The target was a helix-turn-helix transcriptional regulator from Alkalicoccobacillus.

Target sequence: MYQITEPETPFAQFLSQHEITQQRMANMCGVSRETVRRLCKEDREPSVRSARRIIITLQDMDYKVDFDTFWDL

Starting nanobody, numbered sequentially along the chain: QVQLVESGGGLVQPGGSLRLSCAASGFSISKYWMNWYRQVPGQGLEWVTSIYTGGTAYYADSVKGRFTVSRDNPKSTVSLQMNSLKPEDTGVYYCMALAISRSLSNHWGQGTQVTVSS

Folding the sequences together gives this model.
Amino acid sequence: MYQITEPETPFAQFLSQHEITQQRMANMCGVSRETVRRLCKEDREPSVRSARRIIITLQDMDYKVDFDTFWDL
Amino acid sequence: QVQLVESGGGLVQPGGSLRLSCAASGFSISKYWMNWYRQVPGQGLEWVTSIYTGGTAYYADSVKGRFTVSRDNPKSTVSLQMNSLKPEDTGVYYCMALAISRSLSNHWGQGTQVTVSS
Repeated sequence: MYQITEPETPFAQFLSQHEITQQRMANMCGVSRETVRRLCKEDREPSVRSARRIIITLQDMDYKVDFDTFWDL
Repeated sequence: QVQLVESGGGLVQPGGSLRLSCAASGFSISKYWMNWYRQVPGQGLEWVTSIYTGGTAYYADSVKGRFTVSRDNPKSTVSLQMNSLKPEDTGVYYCMALAISRSLSNHWGQGTQVTVSS
């Protein structure tokens, strides 16, 4: 059973719901753990490079996501 | 004013079906993930399902194959079709809008009661 938490960013909620740690996400997509942590808390726009790396990584894991799933670009 | 309002709850026998609705007023849901949570007696709040801005949905293991979420952005509504209901599904179901932009606020509905009992 998933724990209710205070409202978070969509990216943070995605990682929690799919049991992907911030460290694992960072390792898989080649961005720093600090970058992942900030995207979980702040959810501004990532750099184009970071966003591309994240989206490609998640799509390679068979998630049906793209840029506008997480970020209002 | 901004609101989310759930409807469609009620009393149903085990194995039955219900369709919940969540209607947004005062804002468009197009920039929001729409979530369903339930408060089950003795267990606290539990995530049930999310439907992303593009329409892809994910479900808690306990409801996969029995529940289907959908969204209608032009009408600013979300629906939850609940089939093969079990007593364990009893609870207050909440609709929650999670903004994809920090310039928007999140919103919670007030809930609708679902009771699955003989």

All structures and effects on binding described here were computed, so they are plausible estimates and not measurements.

## Mutant 1: K31E

With K31E, the nanobody was predicted to rank far below the baseline, the best design so far, which here was the starting sequence. In CDR1, K31 had packed against the target's D72 and formed a salt bridge with it. The mutant could not be placed on the target with confidence, probably because glutamate turned an attraction between opposite charges into a repulsion.

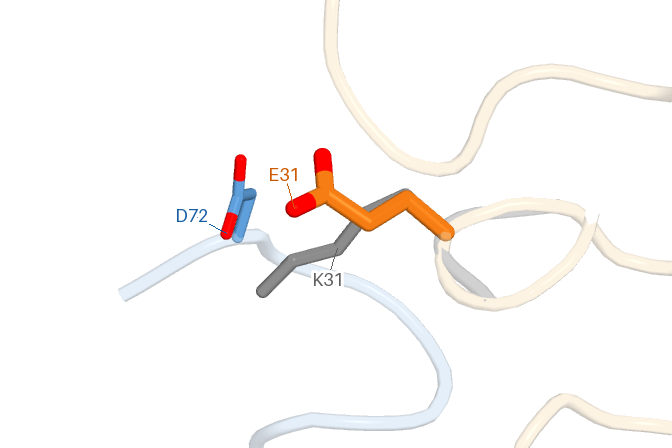
K31E beside target D72, with the mutant laid onto the earlier pose, the old side chain in gray, the new one in orange and the target in blue. In every panel, a dashed line is a polar contact in that particular model; the text counts only contacts that most of the models share.

## Mutant 2: S50R and A99Y

The S50R and A99Y mutant behaved in the prediction as a severely compromised binder. S50 in CDR2 had hydrogen-bonded to target Q17, while A99 in CDR3 had only grazed target P10. No reliable complex emerged. Both substitutions put a large side chain in place of a small one, so crowding at either site was plausible.

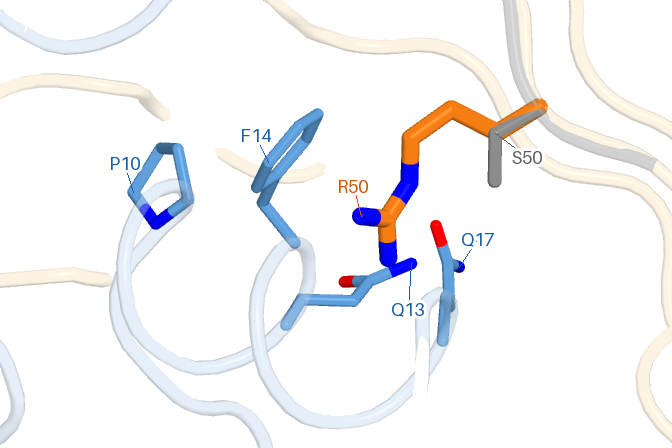
S50R laid onto the earlier pose, with target P10, Q13, F14 and Q17.

## Mutant 3: Y58F and N106T

For Y58F with N106T, the computed verdict was strongly detrimental. Y58 in CDR2 had rested against target H18 and Y63, and N106 in CDR3 had brushed target P7. Phenylalanine kept the ring and dropped only the hydroxyl, yet the mutant's position on the target was uncertain. The old contacts did not explain so large a loss.

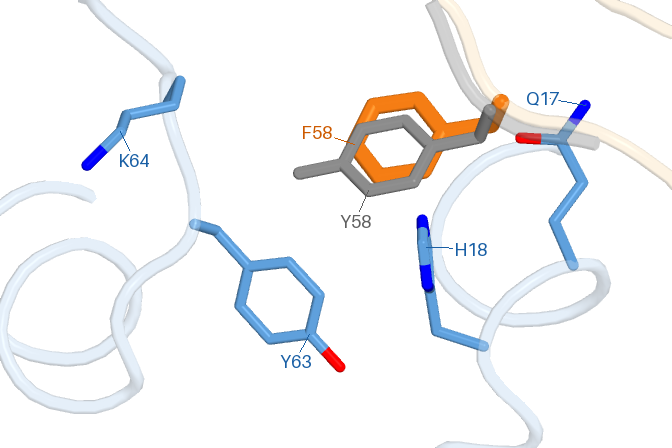
Y58F with target Q17, H18, Y63 and K64.

## Mutant 4: Y58Q and A99F

Y58Q with A99F was next, and it was predicted to impair binding. Glutamine removed the ring that had lain against target H18 and Y63, while phenylalanine added bulk where the binder's A99 sat near target P10. Either lost packing or crowding could have been responsible, but there was no dependable pose in which to check.

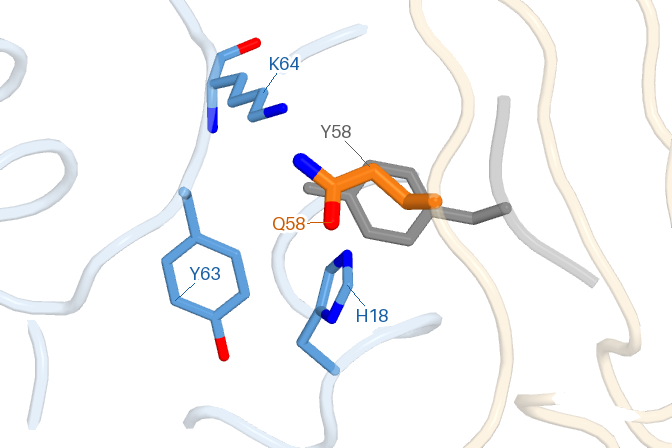
Y58Q with target H18, Y63 and K64.

## Mutant 5: T56G and Y58S

T56G with Y58S was expected to strongly disfavor complex formation. T56 in CDR2 had hydrogen-bonded to the backbone of target K64. Glycine removed that side chain, and serine was too short to replace the binder's Y58 ring against target H18 and Y63. The mutant found no convincing fit, perhaps because CDR2 had given up two supports at once.

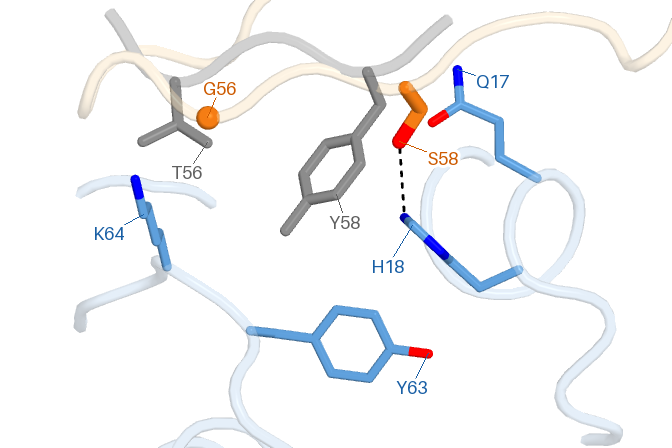
Y58S and T56G with target Q17, H18, Y63 and K64.

## Mutant 6: I100N

With I100N, the binder was predicted to rank below the baseline. I100 in CDR3 had packed against target P10 and D72, and with asparagine the complex could not be modelled reliably. Asparagine is similar in size but polar, so the loss suggested that this site valued a nonpolar surface against the proline ring.

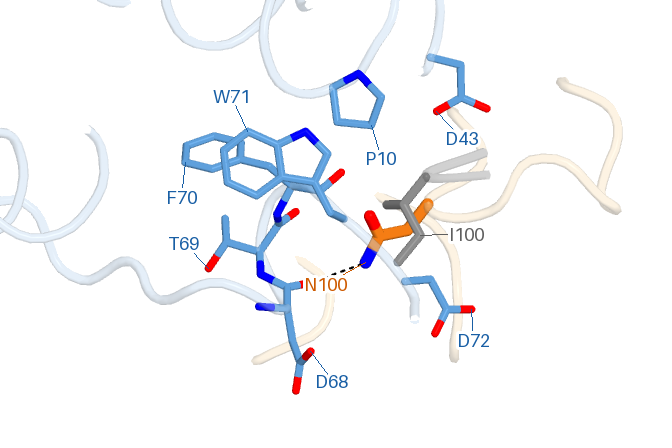
I100N with surrounding target residues, including P10, F70, W71 and D72.

## Mutant 7: Y52D

The Y52D mutant behaved in the prediction as a greatly improved binder and became the baseline. Y52 in CDR2 had packed against target F14 and T69 and hydrogen-bonded to H18, whereas aspartate kept only the T69 contact. Its neighbors adjusted: the binder's Y58 left target Y63 and gained F14 and Q17, and framework W47 reached target I4.

The tyrosine may have been taking up room that the rest of the binder could use better. No salt bridge appeared, so the shorter side chain was an easier explanation than the new charge. A residue with several contacts had not necessarily been the best one for its site.

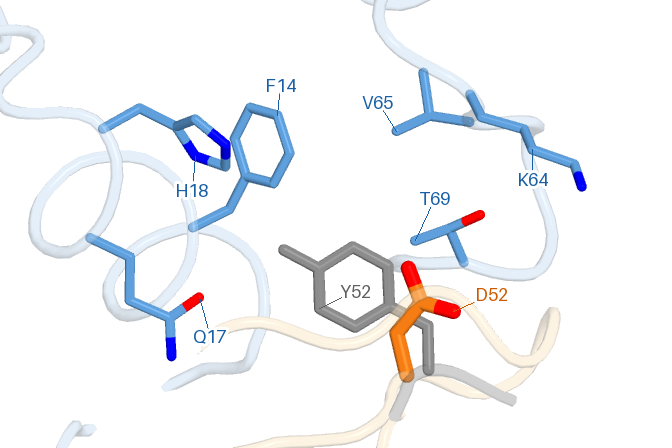
Y52D with target F14, Q17, H18, K64, V65 and T69.

## Mutant 8: D52H and I100L

For D52H with I100L, the computed verdict was strongly detrimental. In the new baseline, D52 lay against target T69, and I100 nestled among target P10, F70, W71 and D72. The mutant had no trustworthy pose. Histidine may have restored unwelcome bulk at position 52, or leucine, which branches farther from the backbone, may have fitted the isoleucine's niche poorly.

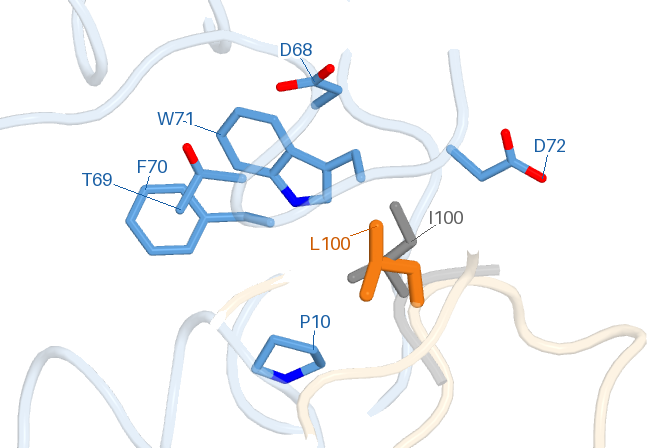
I100L with target P10, D68, T69, F70, W71 and D72.

## Mutant 9: K31G and Y58F

K31G with Y58F came next, and it was predicted to impair binding severely. Glycine lost the salt bridge to target D72 and made no lasting contact. F58 still lay against target Q17 and H18 but no longer reached F14. The binder's Y37 also lost target I4, and its I100 lost target W71. The result agreed with K31E in suggesting that the lysine mattered, although Y58F could have contributed.

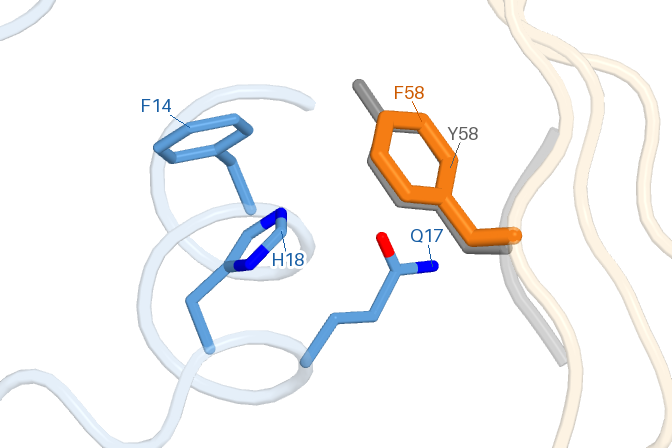
Y58F with target F14, Q17 and H18.

## Mutant 10: T56I

T56I was expected to leave complex formation essentially unaffected. The binder's T56 by now only skimmed target K64, and isoleucine packed against it more fully, as a nonpolar side chain can along a lysine's hydrocarbon stem. That contact alone brought no clear predicted benefit, and the baseline kept its threonine.

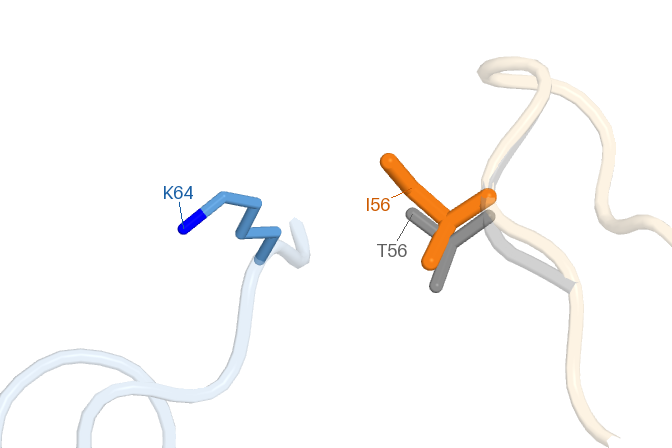
T56I beside target K64.

## Mutant 11: T56P and S101D

With T56P and S101D, the binder was predicted to rank far below the baseline. T56 had been close to target K64, and S101 in CDR3 had rested on target D72. No binding arrangement was well supported. Aspartate would have put a negative charge beside another, while proline could have distorted CDR2, and the two effects could not be separated.

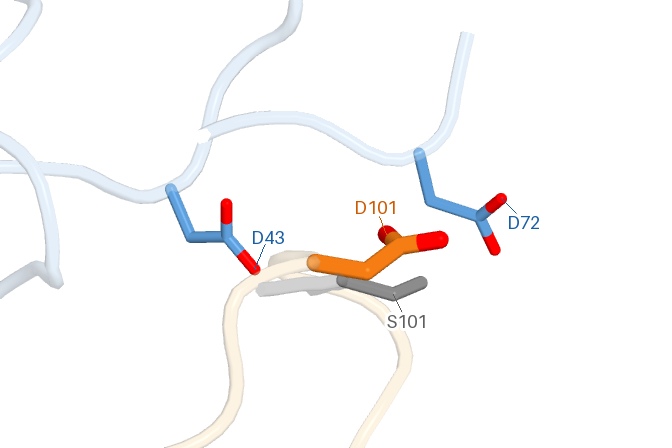
S101D laid onto the earlier pose, with target D43 and D72.

## Mutant 12: S101K

The S101K mutant behaved in the prediction as a compromised binder. Serine had sat against target D72, but lysine made only glancing contact with D72 and R44, and the binder's W47 lost target I4. The opposite charges formed no salt bridge. The long side chain may have suited this spot poorly, especially with the target's positive R44 nearby.

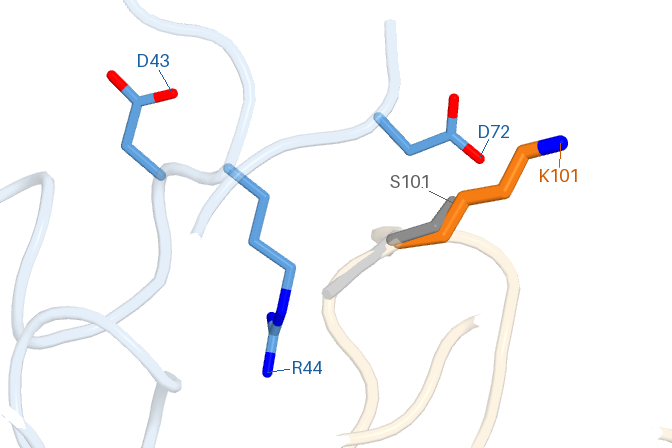
S101K with target D43, R44 and D72.

## Mutant 13: T56W and M96P

For T56W with M96P, the computed verdict was strongly detrimental. T56 had lightly touched target K64, and M96, at the base of CDR3, had packed against target E6. The mutant's placement was unresolved. Tryptophan may have been too large, or proline, which lacks a backbone NH, may have disturbed the strand leading into CDR3.

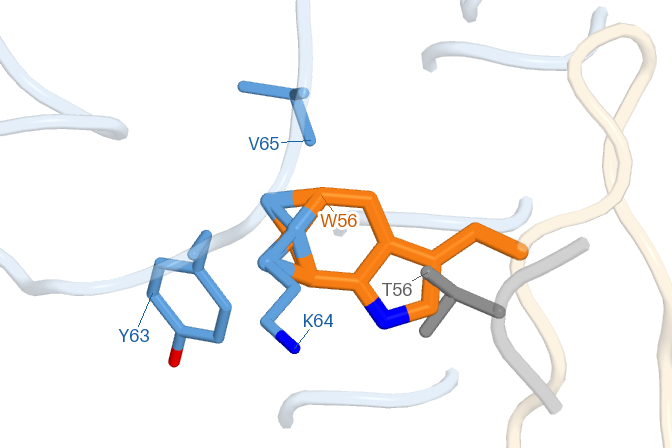
T56W with target Y63, K64 and V65.

## Mutant 14: T56G and I100T

T56G with I100T was predicted to impair binding. Glycine gave up the faint contact with target K64. Threonine retained isoleucine's packing against target P10, F70 and W71, and its backbone hydrogen-bonded to that of D72. Elsewhere, the binder's W47 lost target I4, and its S50 lost the hydrogen bond to target Q17. A more polar residue at 100 might have hurt, as with I100N, but so might a more flexible CDR2.

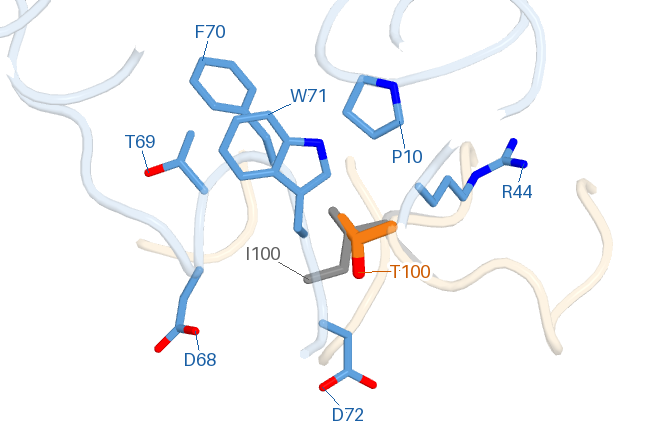
I100T with surrounding target residues, including P10, F70, W71 and D72.

## Mutant 15: L98F and I100V

L98F with I100V was expected to strongly disfavor complex formation. L98 in CDR3 had fitted against target P7, T9, P10 and Q13, with the binder's I100 also touching P10. Both replacements were hydrophobic, yet no credible pose remained. Shape probably mattered here, with phenylalanine too bulky, valine too short, or both.

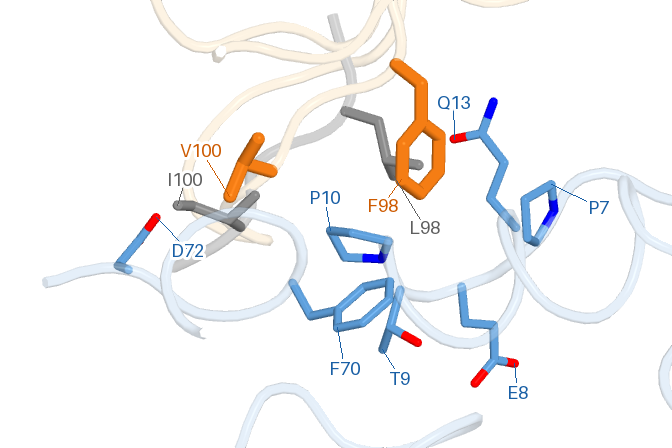
L98F and I100V with target residues including P7, T9, P10, Q13, F70 and D72.

## Mutant 16: M96D and L98F

With M96D and L98F, the binder was predicted to rank far below the baseline, and its pose was uncertain. Aspartate brought a negative charge to where methionine had lain against target E6, while phenylalanine again replaced the leucine beside target P7, T9, P10 and Q13. A second loss involving L98F cast suspicion on it, but charge repulsion was also plausible.

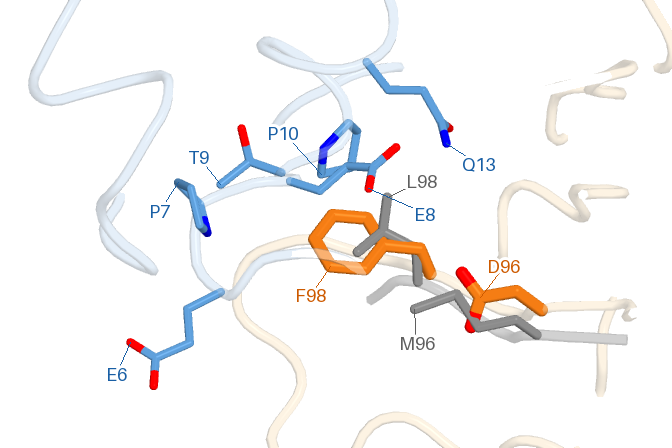
L98F and M96D with target E6, P7, E8, T9, P10 and Q13.

## Mutant 17: S101P

The S101P mutant behaved in the prediction as a severely compromised binder. Proline packed against target D72, as serine had, but the binder's I100 lost target P10 and F70, and its K31 no longer packed against D72. Proline restricts the backbone, so it probably reshaped CDR3 at the expense of nearby contacts.

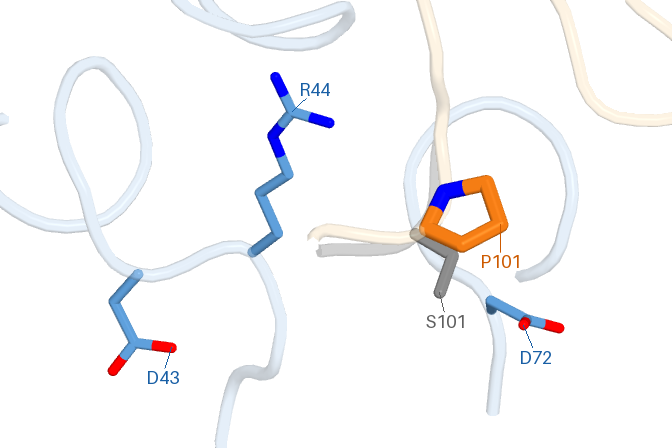
S101P with target D43, R44 and D72.

## Mutant 18: D52E and S101T

For D52E with S101T, the computed verdict was strongly detrimental. Where D52 had packed against target T69, glutamate only brushed T69 and K64. Where S101 had packed against target D72, threonine only brushed D72 and R44. The binder's W47 also lost target I4, and its I100 lost target W71. Each substitution added just one carbon, suggesting that at least one site had little room to spare.

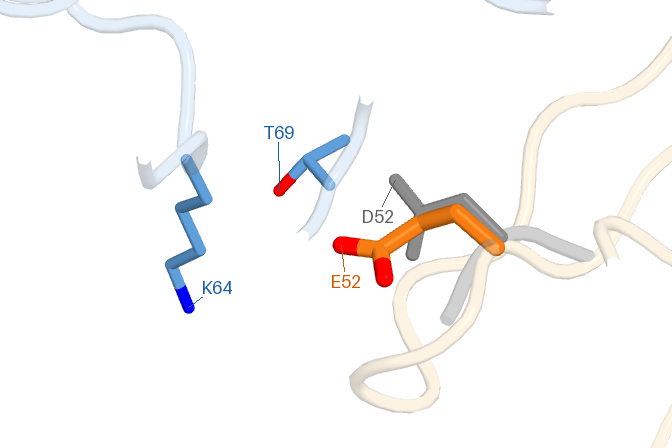
D52E with target K64 and T69.

## Mutant 19: S50N and T56I

S50N with T56I was predicted to improve binding, and both substitutions entered the baseline. Asparagine kept the hydrogen bonds that S50 had been making to target Q13 and Q17. Isoleucine again packed against target K64, while the binder's Y58 lost target F14.

Because T56I alone had made little difference, the gain pointed to S50N or to the combination. An amide can both donate and accept hydrogen bonds, and it may have met the two glutamines at a better distance. The contacts did not settle this.

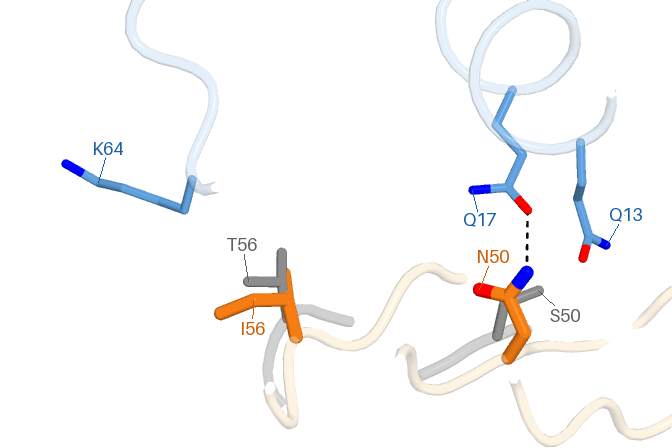
S50N and T56I with target Q13, Q17 and K64.

## What the predictions favored

The best design carried S50N, Y52D and T56I, all in CDR2. It was predicted to bind far better than the starting nanobody, with moderate confidence in the modelled interface.

Final sequence: QVQLVESGGGLVQPGGSLRLSCAASGFSISKYWMNWYRQVPGQGLEWVTNIDTGGIAYYADSVKGRFTVSRDNPKSTVSLQMNSLKPEDTGVYYCMALAISRSLSNHWGQGTQVTVSS

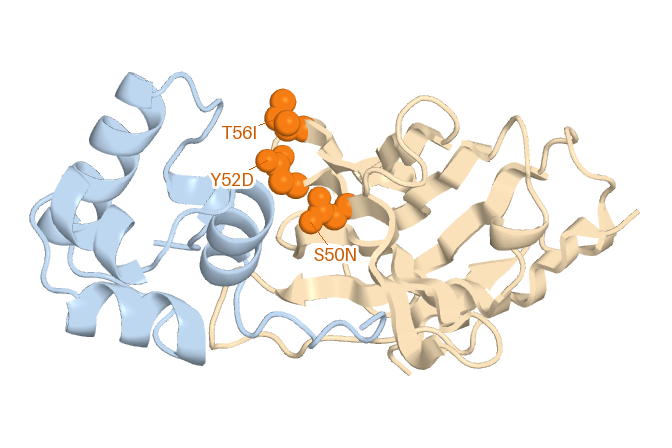
The final complex, with the target in pale blue, the binder in pale orange and the side chains at S50N, Y52D and T56I as orange spheres.

Along the target helix running from P10 to H18, the predictions favored compact hydrogen-bonding partners for Q13 and Q17, supplied by the binder's N35 and N50, flanked by the aromatic W47 and Y58. The binder's W33 spanned this helix and target T69 and F70, and its T53 hydrogen-bonded to the backbone of target D68 and T69. W33, N35, W47 and T53 were never substituted, so their importance rested on contacts alone. Binder position 52 did best with a short aspartate, and position 56 accepted threonine or isoleucine beside target K64.

Around target P10 and the C-terminal loop, the favored binder residues were aliphatic L98 and I100, a small serine at 101, and a positive K31 paired with target D72. Single substitutions argued against a negative charge at 31, a polar asparagine at 100, lysine or proline at 101, and the original tyrosine at 52. Paired substitutions suggested, less firmly, avoiding extra bulk at 98 and 99, arginine at 50, replacement of Y58, and acidic side chains facing target E6 or D72.